User: A loop tryptophan stands out at this site on tetratricopeptide repeat protein 38 from Clupeocephala. How does the nanobody meet it?

Target: MIASSFRDCQAWKDEALPLSTSSNEASKLYDAILTQYVKWRNDETLGGIEGCISAIQTADPNFVMGHVISTGLELVATTSSPRLDERLASAVRRTVELASSQDISPREKLHVRAVELFSHGNCWFIFHALC

Starting nanobody: QVQLQESGGGLVQPGGSLRLSCAASGLISSILQAGWFRQAPGKEREFVAMIASGGYITDYADSVKGRFTISRDNGKNTVYLQMDSLKPEDTAVYYCAAQSLVRLRSGGIKLQPSWGQGTQVTVSS

In silico complex, binder last:
Amino acid sequence: MIASSFRDCQAWKDEALPLSTSSNEASKLYDAILTQYVKWRNDETLGGIEGCISAIQTADPNFVMGHVISTGLELVATTSSPRLDERLASAVRRTVELASSQDISPREKLHVRAVELFSHGNCWFIFHALC
Amino acid sequence: QVQLQESGGGLVQPGGSLRLSCAASGLISSILQAGWFRQAPGKEREFVAMIASGGYITDYADSVKGRFTISRDNGKNTVYLQMDSLKPEDTAVYYCAAQSLVRLRSGGIKLQPSWGQGTQVTVSS
Repeated sequence: MIASSFRDCQAWKDEALPLSTSSNEASKLYDAILTQYVKWRNDETLGGIEGCISAIQTADPNFVMGHVISTGLELVATTSSPRLDERLASAVRRTVELASSQDISPREKLHVRAVELFSHGNCWFIFHALC
Repeated sequence: QVQLQESGGGLVQPGGSLRLSCAASGLISSILQAGWFRQAPGKEREFVAMIASGGYITDYADSVKGRFTISRDNGKNTVYLQMDSLKPEDTAVYYCAAQSLVRLRSGGIKLQPSWGQGTQVTVSS
């Protein structure tokens, strides 16, 4: 269960920052991840950022930004040898495939490109641009 | 596993300067970014500044841009906040914070924040 104070799909659209999901729960979970990240405080009732990432996959397994965050954090965690992990390579491919099969916003396309570039050993600061 | 200790707070007149320090110890190699937050009485803790572990990426709250500068030493275990042109509105407890990346046994990834105890900055005539 996710608190009503987080932004649902319509709240994101009202700010001209639409998310490519029809799931209000996925939209609120995405907002909860950003809130915890920006405040540098985990919300343990939500299972922290990692719990929210898992919950997004249940709420909308096709939500591109859910995959962008999950894969991006994994890339940061394995920056020394990202090409050696076949699971990570598959996650990057899945993220790109989902983005290619959906009509996503220009902002979302940029985040997907950042994940793809990061997976090829590019600069970590691209991931921080999400904030 | 990361411990943070602030120093350098105090009382200063408007227009004055202070330099805060934050010394990190413990598993400092896990730190992705470090920074400063502040909390005035009766208000929520707010972001002030951050510096990424590489030292090249910084960010600031709009209210302090051009007046505050975050930096770190070559050893990468001390972070500084140079506060210039101080205003009464800057009065707050300043907290050093770090974000560490931790891999869980489950294989998942956790961002683990650490916080110092805070140092008081008072800007008053």

Expert: Framework and CDR side chains surround that residue, target Trp40, while CDR3 also reaches nearby helices. Numbering is sequential along each chain, without an antibody scheme. All structures and outcomes here are computed, with nothing measured.

User: What does Q33A+Q99I+I109P do?

Expert: It ranks worse than the start. Binder Gln33 and Gln99 originally flank target Trp40, and binder Ile109 rests on target Leu73, Glu74 and Ala77. Proline may distort CDR3, but the design has no reliable placement, and no swap is isolated.

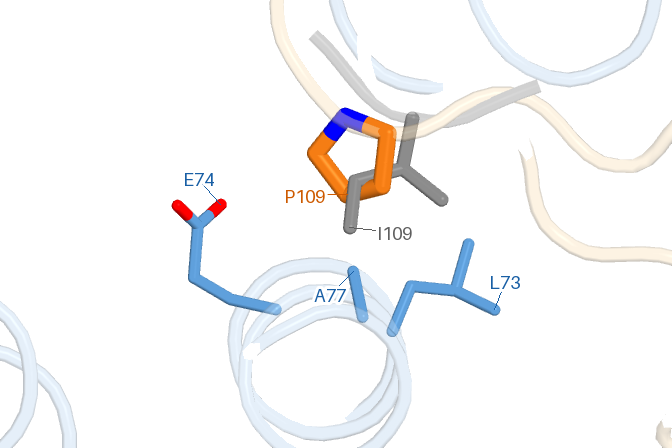
I109P beside target Leu73, Glu74 and Ala77, with the old side chain gray, the new orange and the target's residues blue. The close-ups each come from a single predicted structure, whose polar contacts are dashed; the text follows the consensus of the predictions, so the two can differ.

User: And G35Y?

Expert: This also ranks worse. Gly35 in CDR1 grazes target Trp40, perhaps leaving little room for a ring, though the tyrosine's position is uncertain.

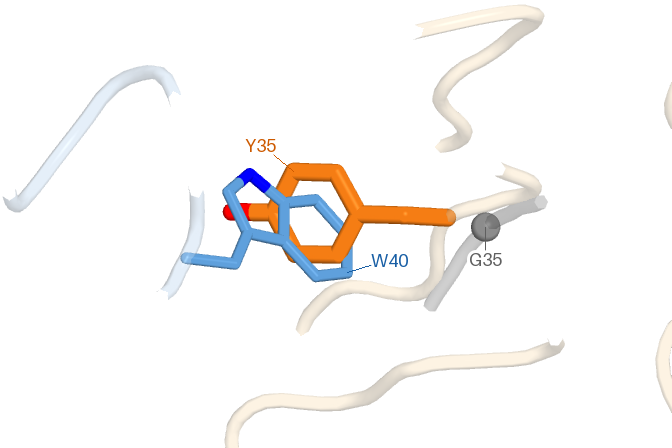
G35Y overlaid on the earlier pose, near target Trp40.

User: How about Q33Y+R103I+K110N?

Expert: It is far inferior by the score. The swaps alter a neighbour of target Trp40 and remove CDR3's positive charges beside target Glu74 and Glu50. Lost charge pairing may matter, but the new contacts cannot be trusted.

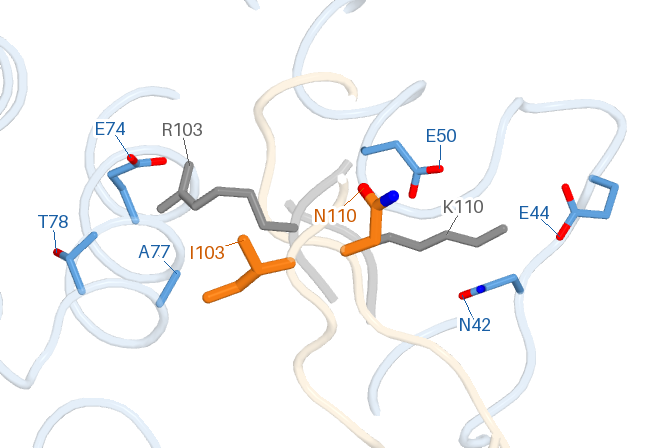
R103I+K110N overlaid on the earlier pose, near target Glu50 and Glu74.

User: What about L32K+G108R?

Expert: That design ranks better and becomes the current lead. In CDR1, Lys32 only brushes target Val76, where leucine sat snugly. In CDR3, Arg108 lies against target Glu50 and hydrogen-bonds to its backbone, whereas glycine made no steady contact. The added reach plausibly helps, though either swap could be responsible.

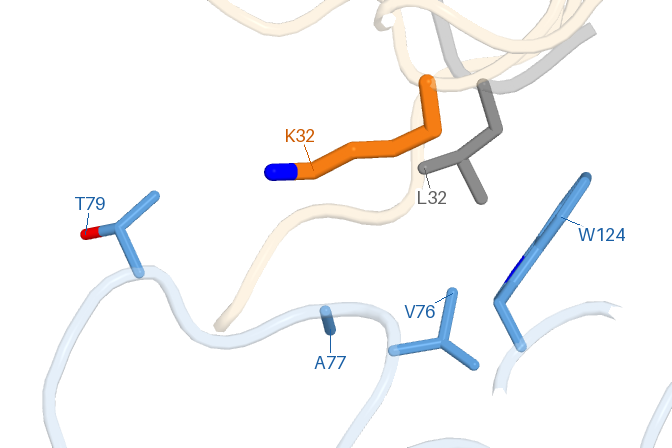
L32K near target Val76, Ala77 and Thr79.

User: What happens with G35M+R103S+P113L on that lead?

Expert: It ranks worse. Binder Ser103 touches target Ala77 but lacks arginine's salt bridges to target Glu74 and Asp85. Binder Leu113 only skims target Trp40, and binder Met35 has no steady contact. The pose shifts, with binder Gln33 and Phe37 leaving the tryptophan as Leu111 and Gln112 engage it.

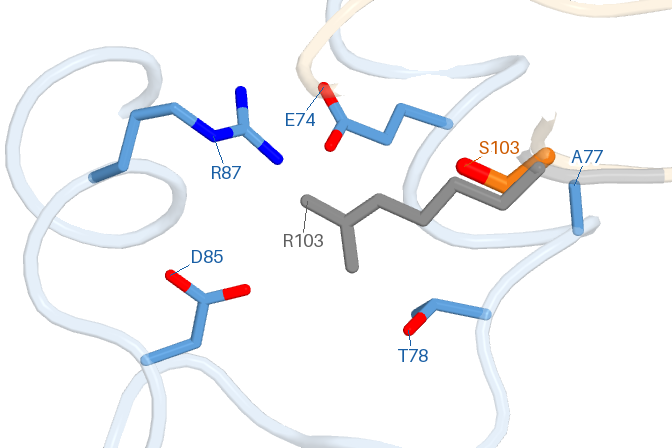
R103S near target Glu74, Ala77 and Asp85.

User: And Q99V alone?

Expert: The ranking is about level, so the current lead stays. Valine in CDR3 loses glutamine's hydrogen bond to the target Tyr37 backbone but still meets target Trp40. Binder Leu111 now touches that ring too, possibly compensating.

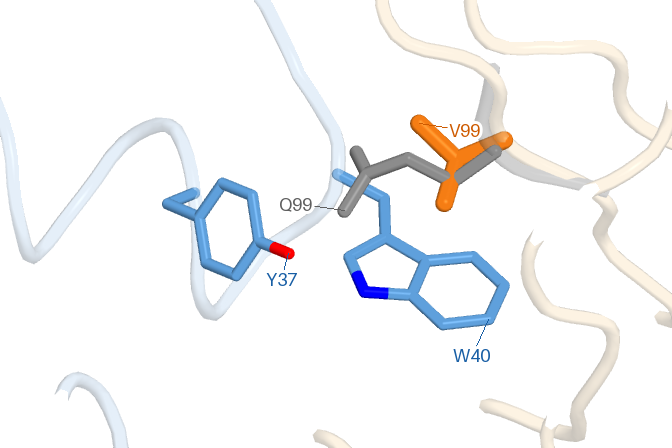
Q99V beside target Tyr37 and Trp40.

User: What does G107R do?

Expert: It is inferior by the score. Gly107 in CDR3 hardly reaches target Arg87, while arginine forms a salt bridge with target Glu74. However, framework Phe37 and Trp115 lose contact with target Lys39 and Trp40, respectively, which may outweigh the gain.

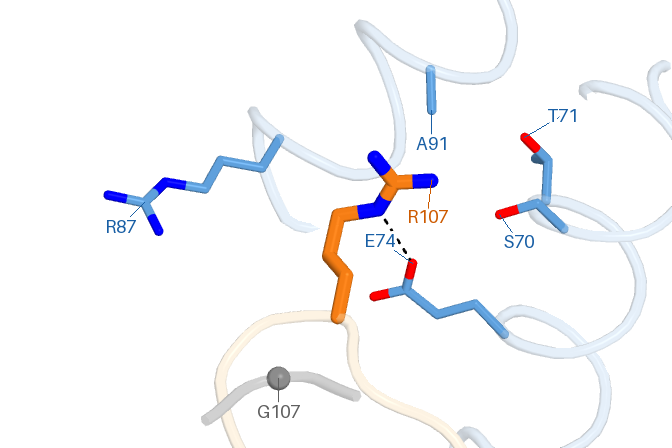
G107R near target Glu74 and Arg87.

User: And G107S?

Expert: Serine ranks worse too. It merely grazes target Glu74, so contacts explain little. Since small and large replacements both fall behind, the loop may need glycine's backbone freedom.

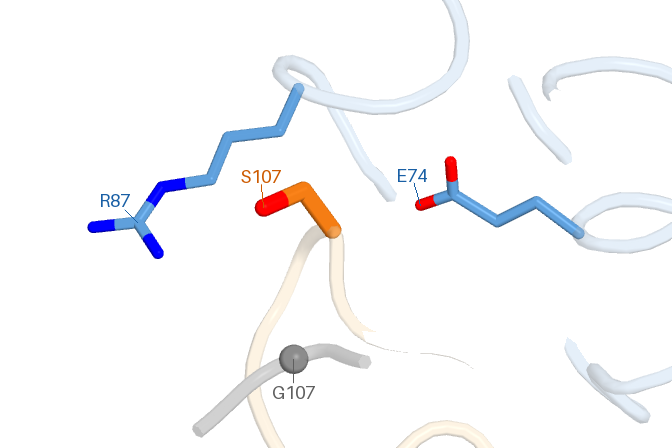
G107S near target Glu74 and Arg87.

User: How does G35D+I57F+L111W fare?

Expert: It ranks far worse. In the current lead, binder Ile57 meets target Trp124 and Phe125, while binder Leu111 touches target Ile49 and makes a backbone hydrogen bond to target Asn42. Bulkier rings, or a charge at position 35 beside target Trp40, could disrupt the fit, but no dependable pose emerges.

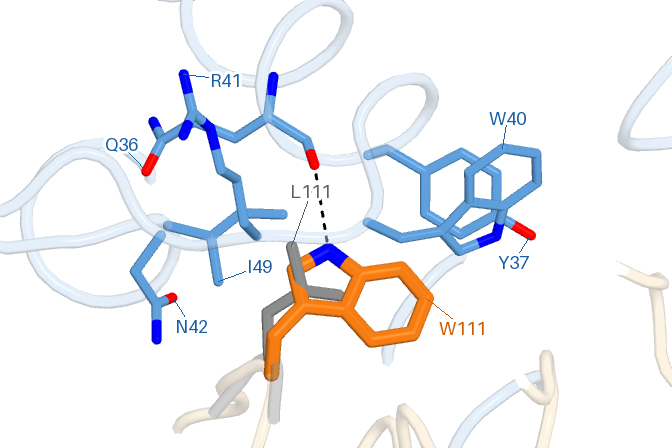
L111W among target Tyr37, Asn42 and Ile49.

User: What about A97K?

Expert: By the score, it is far inferior. Lysine at the base of CDR3 touches target Trp40, as alanine does, but binder Phe37, Ile57 and Pro113 lose their respective contacts with target Lys39, Phe125 and Trp40. A long, charged side chain probably crowds this nonpolar pocket.

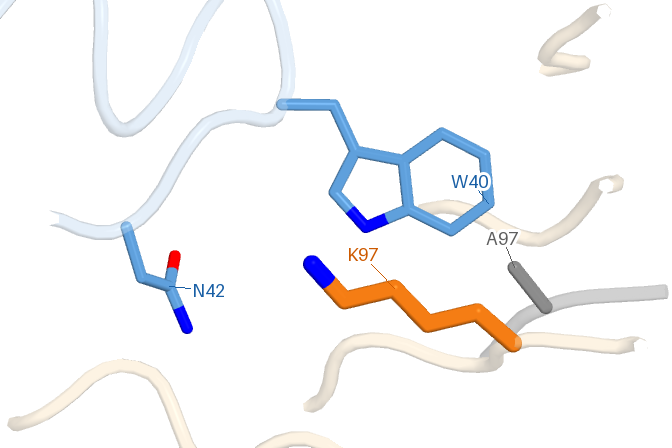
A97K beside target Trp40 and Asn42.

User: And A52V+Q99V+R103N?

Expert: It roughly ties the current lead and is not kept. Binder Val52 and Val99 preserve contact with target Trp124 and Trp40, respectively. Binder Asn103 gives up the salt bridges but also removes a positive charge near target Arg87, so these effects may offset each other.

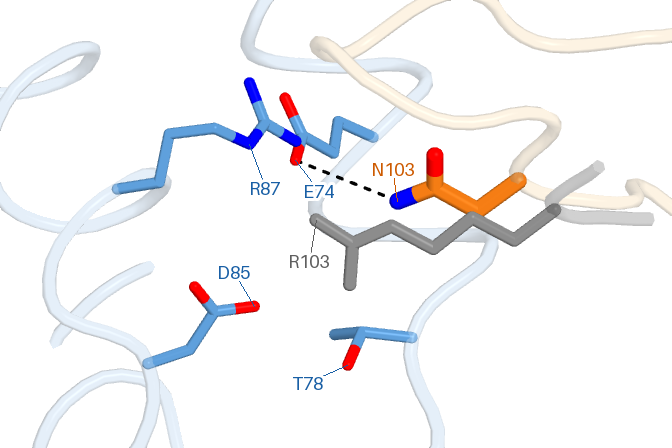
R103N near target Glu74, Asp85 and Arg87.

User: What does P113F do?

Expert: It is superior by the score and joins the current lead. Proline in CDR3 meets only target Trp40, whereas phenylalanine also reaches target Arg41, Asn42 and Ile49. The broad ring seems to fill space along this loop, outweighing binder Ile109's lost contact with target Glu74.

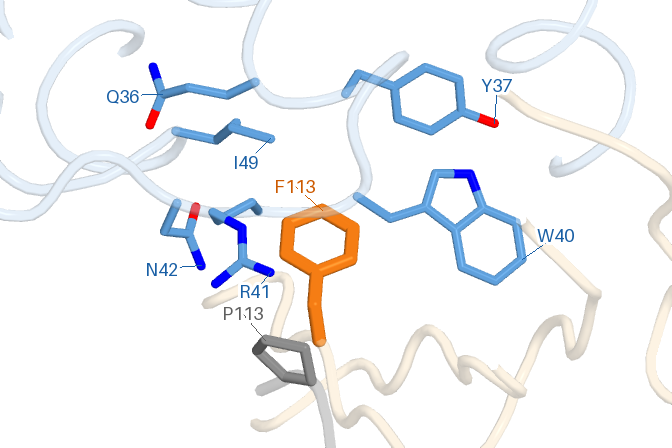
P113F among target Trp40, Arg41, Asn42 and Ile49.

User: How about I109V+F113D?

Expert: This pair ranks far worse, and the pose shifts. Binder Val109 trades target Ala77 for Leu73 and Glu74. Binder Asp113 hydrogen-bonds to target Trp40 but loses phenylalanine's broad coverage, a likely cost, although the swaps are not separated.

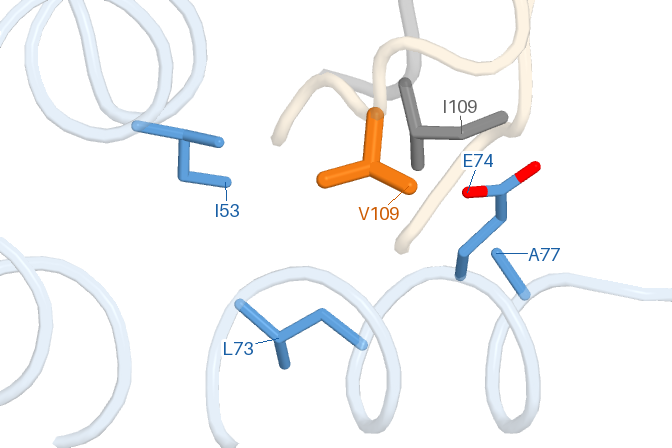
I109V near target Leu73, Glu74 and Ala77.

User: And L101I+F113L?

Expert: It too is far inferior by the score. Binder Ile101 keeps target Val76 but exchanges Ala77 for Leu73 and Phe127. Binder Leu113 retains target Trp40 and Arg41 without reaching Asn42 or Ile49. Both swaps stay hydrophobic, suggesting that shape matters at one or both positions.

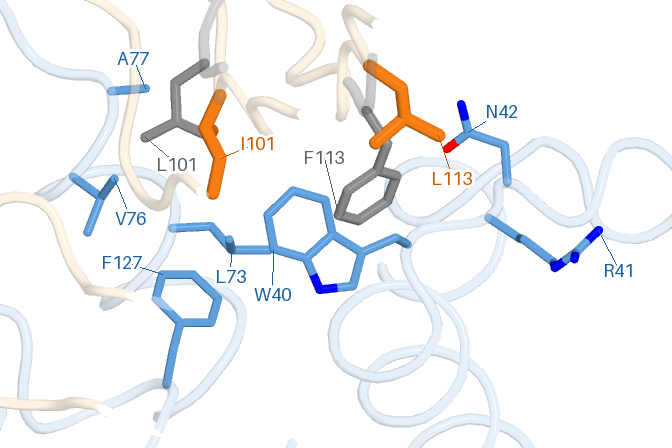
L101I+F113L near target Trp40, Arg41, Val76 and Phe127.

User: What comes of Y56G+K110R+L111I?

Expert: It ranks better and takes over as the current lead. Binder Arg110 keeps lysine's salt bridge to target Glu50 and adds one to target Glu44. Binder Ile111 retains target Tyr37 and Asn42 while gaining target Ile49, Leu73 and Phe127. Arginine's broad charged group and isoleucine's branching may suit these acidic and nonpolar patches. CDR2 position 56 has no steady contact either way, and credit cannot be divided.

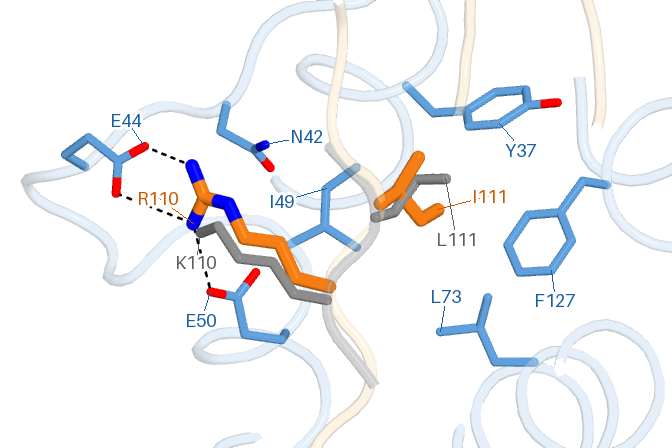
K110R+L111I among target Glu44, Ile49, Glu50 and Phe127.

User: And A34M?

Expert: The ranking is essentially unchanged, so alanine stays. Either side chain at this CDR1 position only brushes target Trp40.

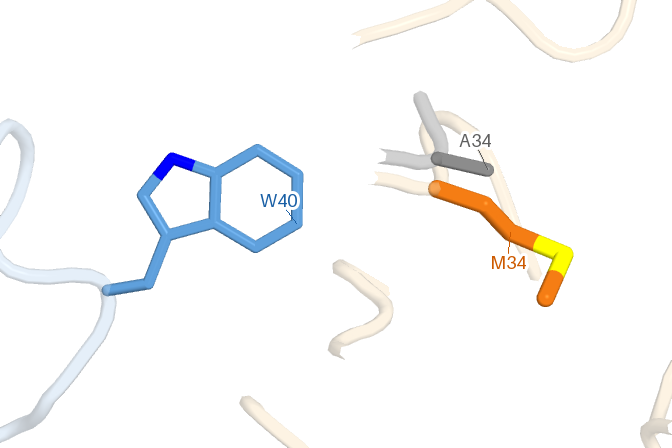
A34M near target Trp40.

User: Which design is best overall?

Expert: The one carrying L32K+Y56G+G108R+K110R+L111I+P113F, which ranks far better than the start and has a confidently predicted interface.

Final nanobody: QVQLQESGGGLVQPGGSLRLSCAASGLISSIKQAGWFRQAPGKEREFVAMIASGGGITDYADSVKGRFTISRDNGKNTVYLQMDSLKPEDTAVYYCAAQSLVRLRSGRIRIQFSWGQGTQVTVSS

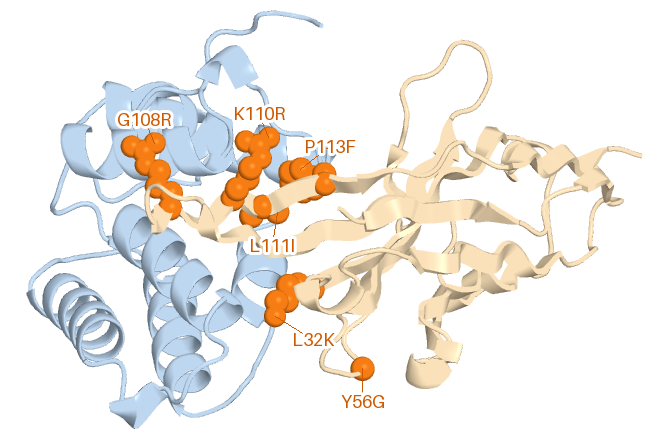
The final complex, with the target pale blue, the binder pale orange and side chains changed from the start as orange spheres.

User: What does this target want from a binder?

Expert: The predictions favor a largely nonpolar pocket around target Trp40, built from binder Phe37, Met50, a small Ala97, Trp115 and an aromatic Phe113, the only gain traced to a single swap. They also favor hydrophobic binder Leu101, Ile109 and Ile111 against the helices, and arginines at 108 and 110 near target Glu50, though that evidence comes from combined swaps.

They disfavor lysine at binder position 97, replacing Gly35 or Gly107, and probably giving up the ring at 113. A new salt bridge appears to be a poor trade when the fit around the tryptophan loosens.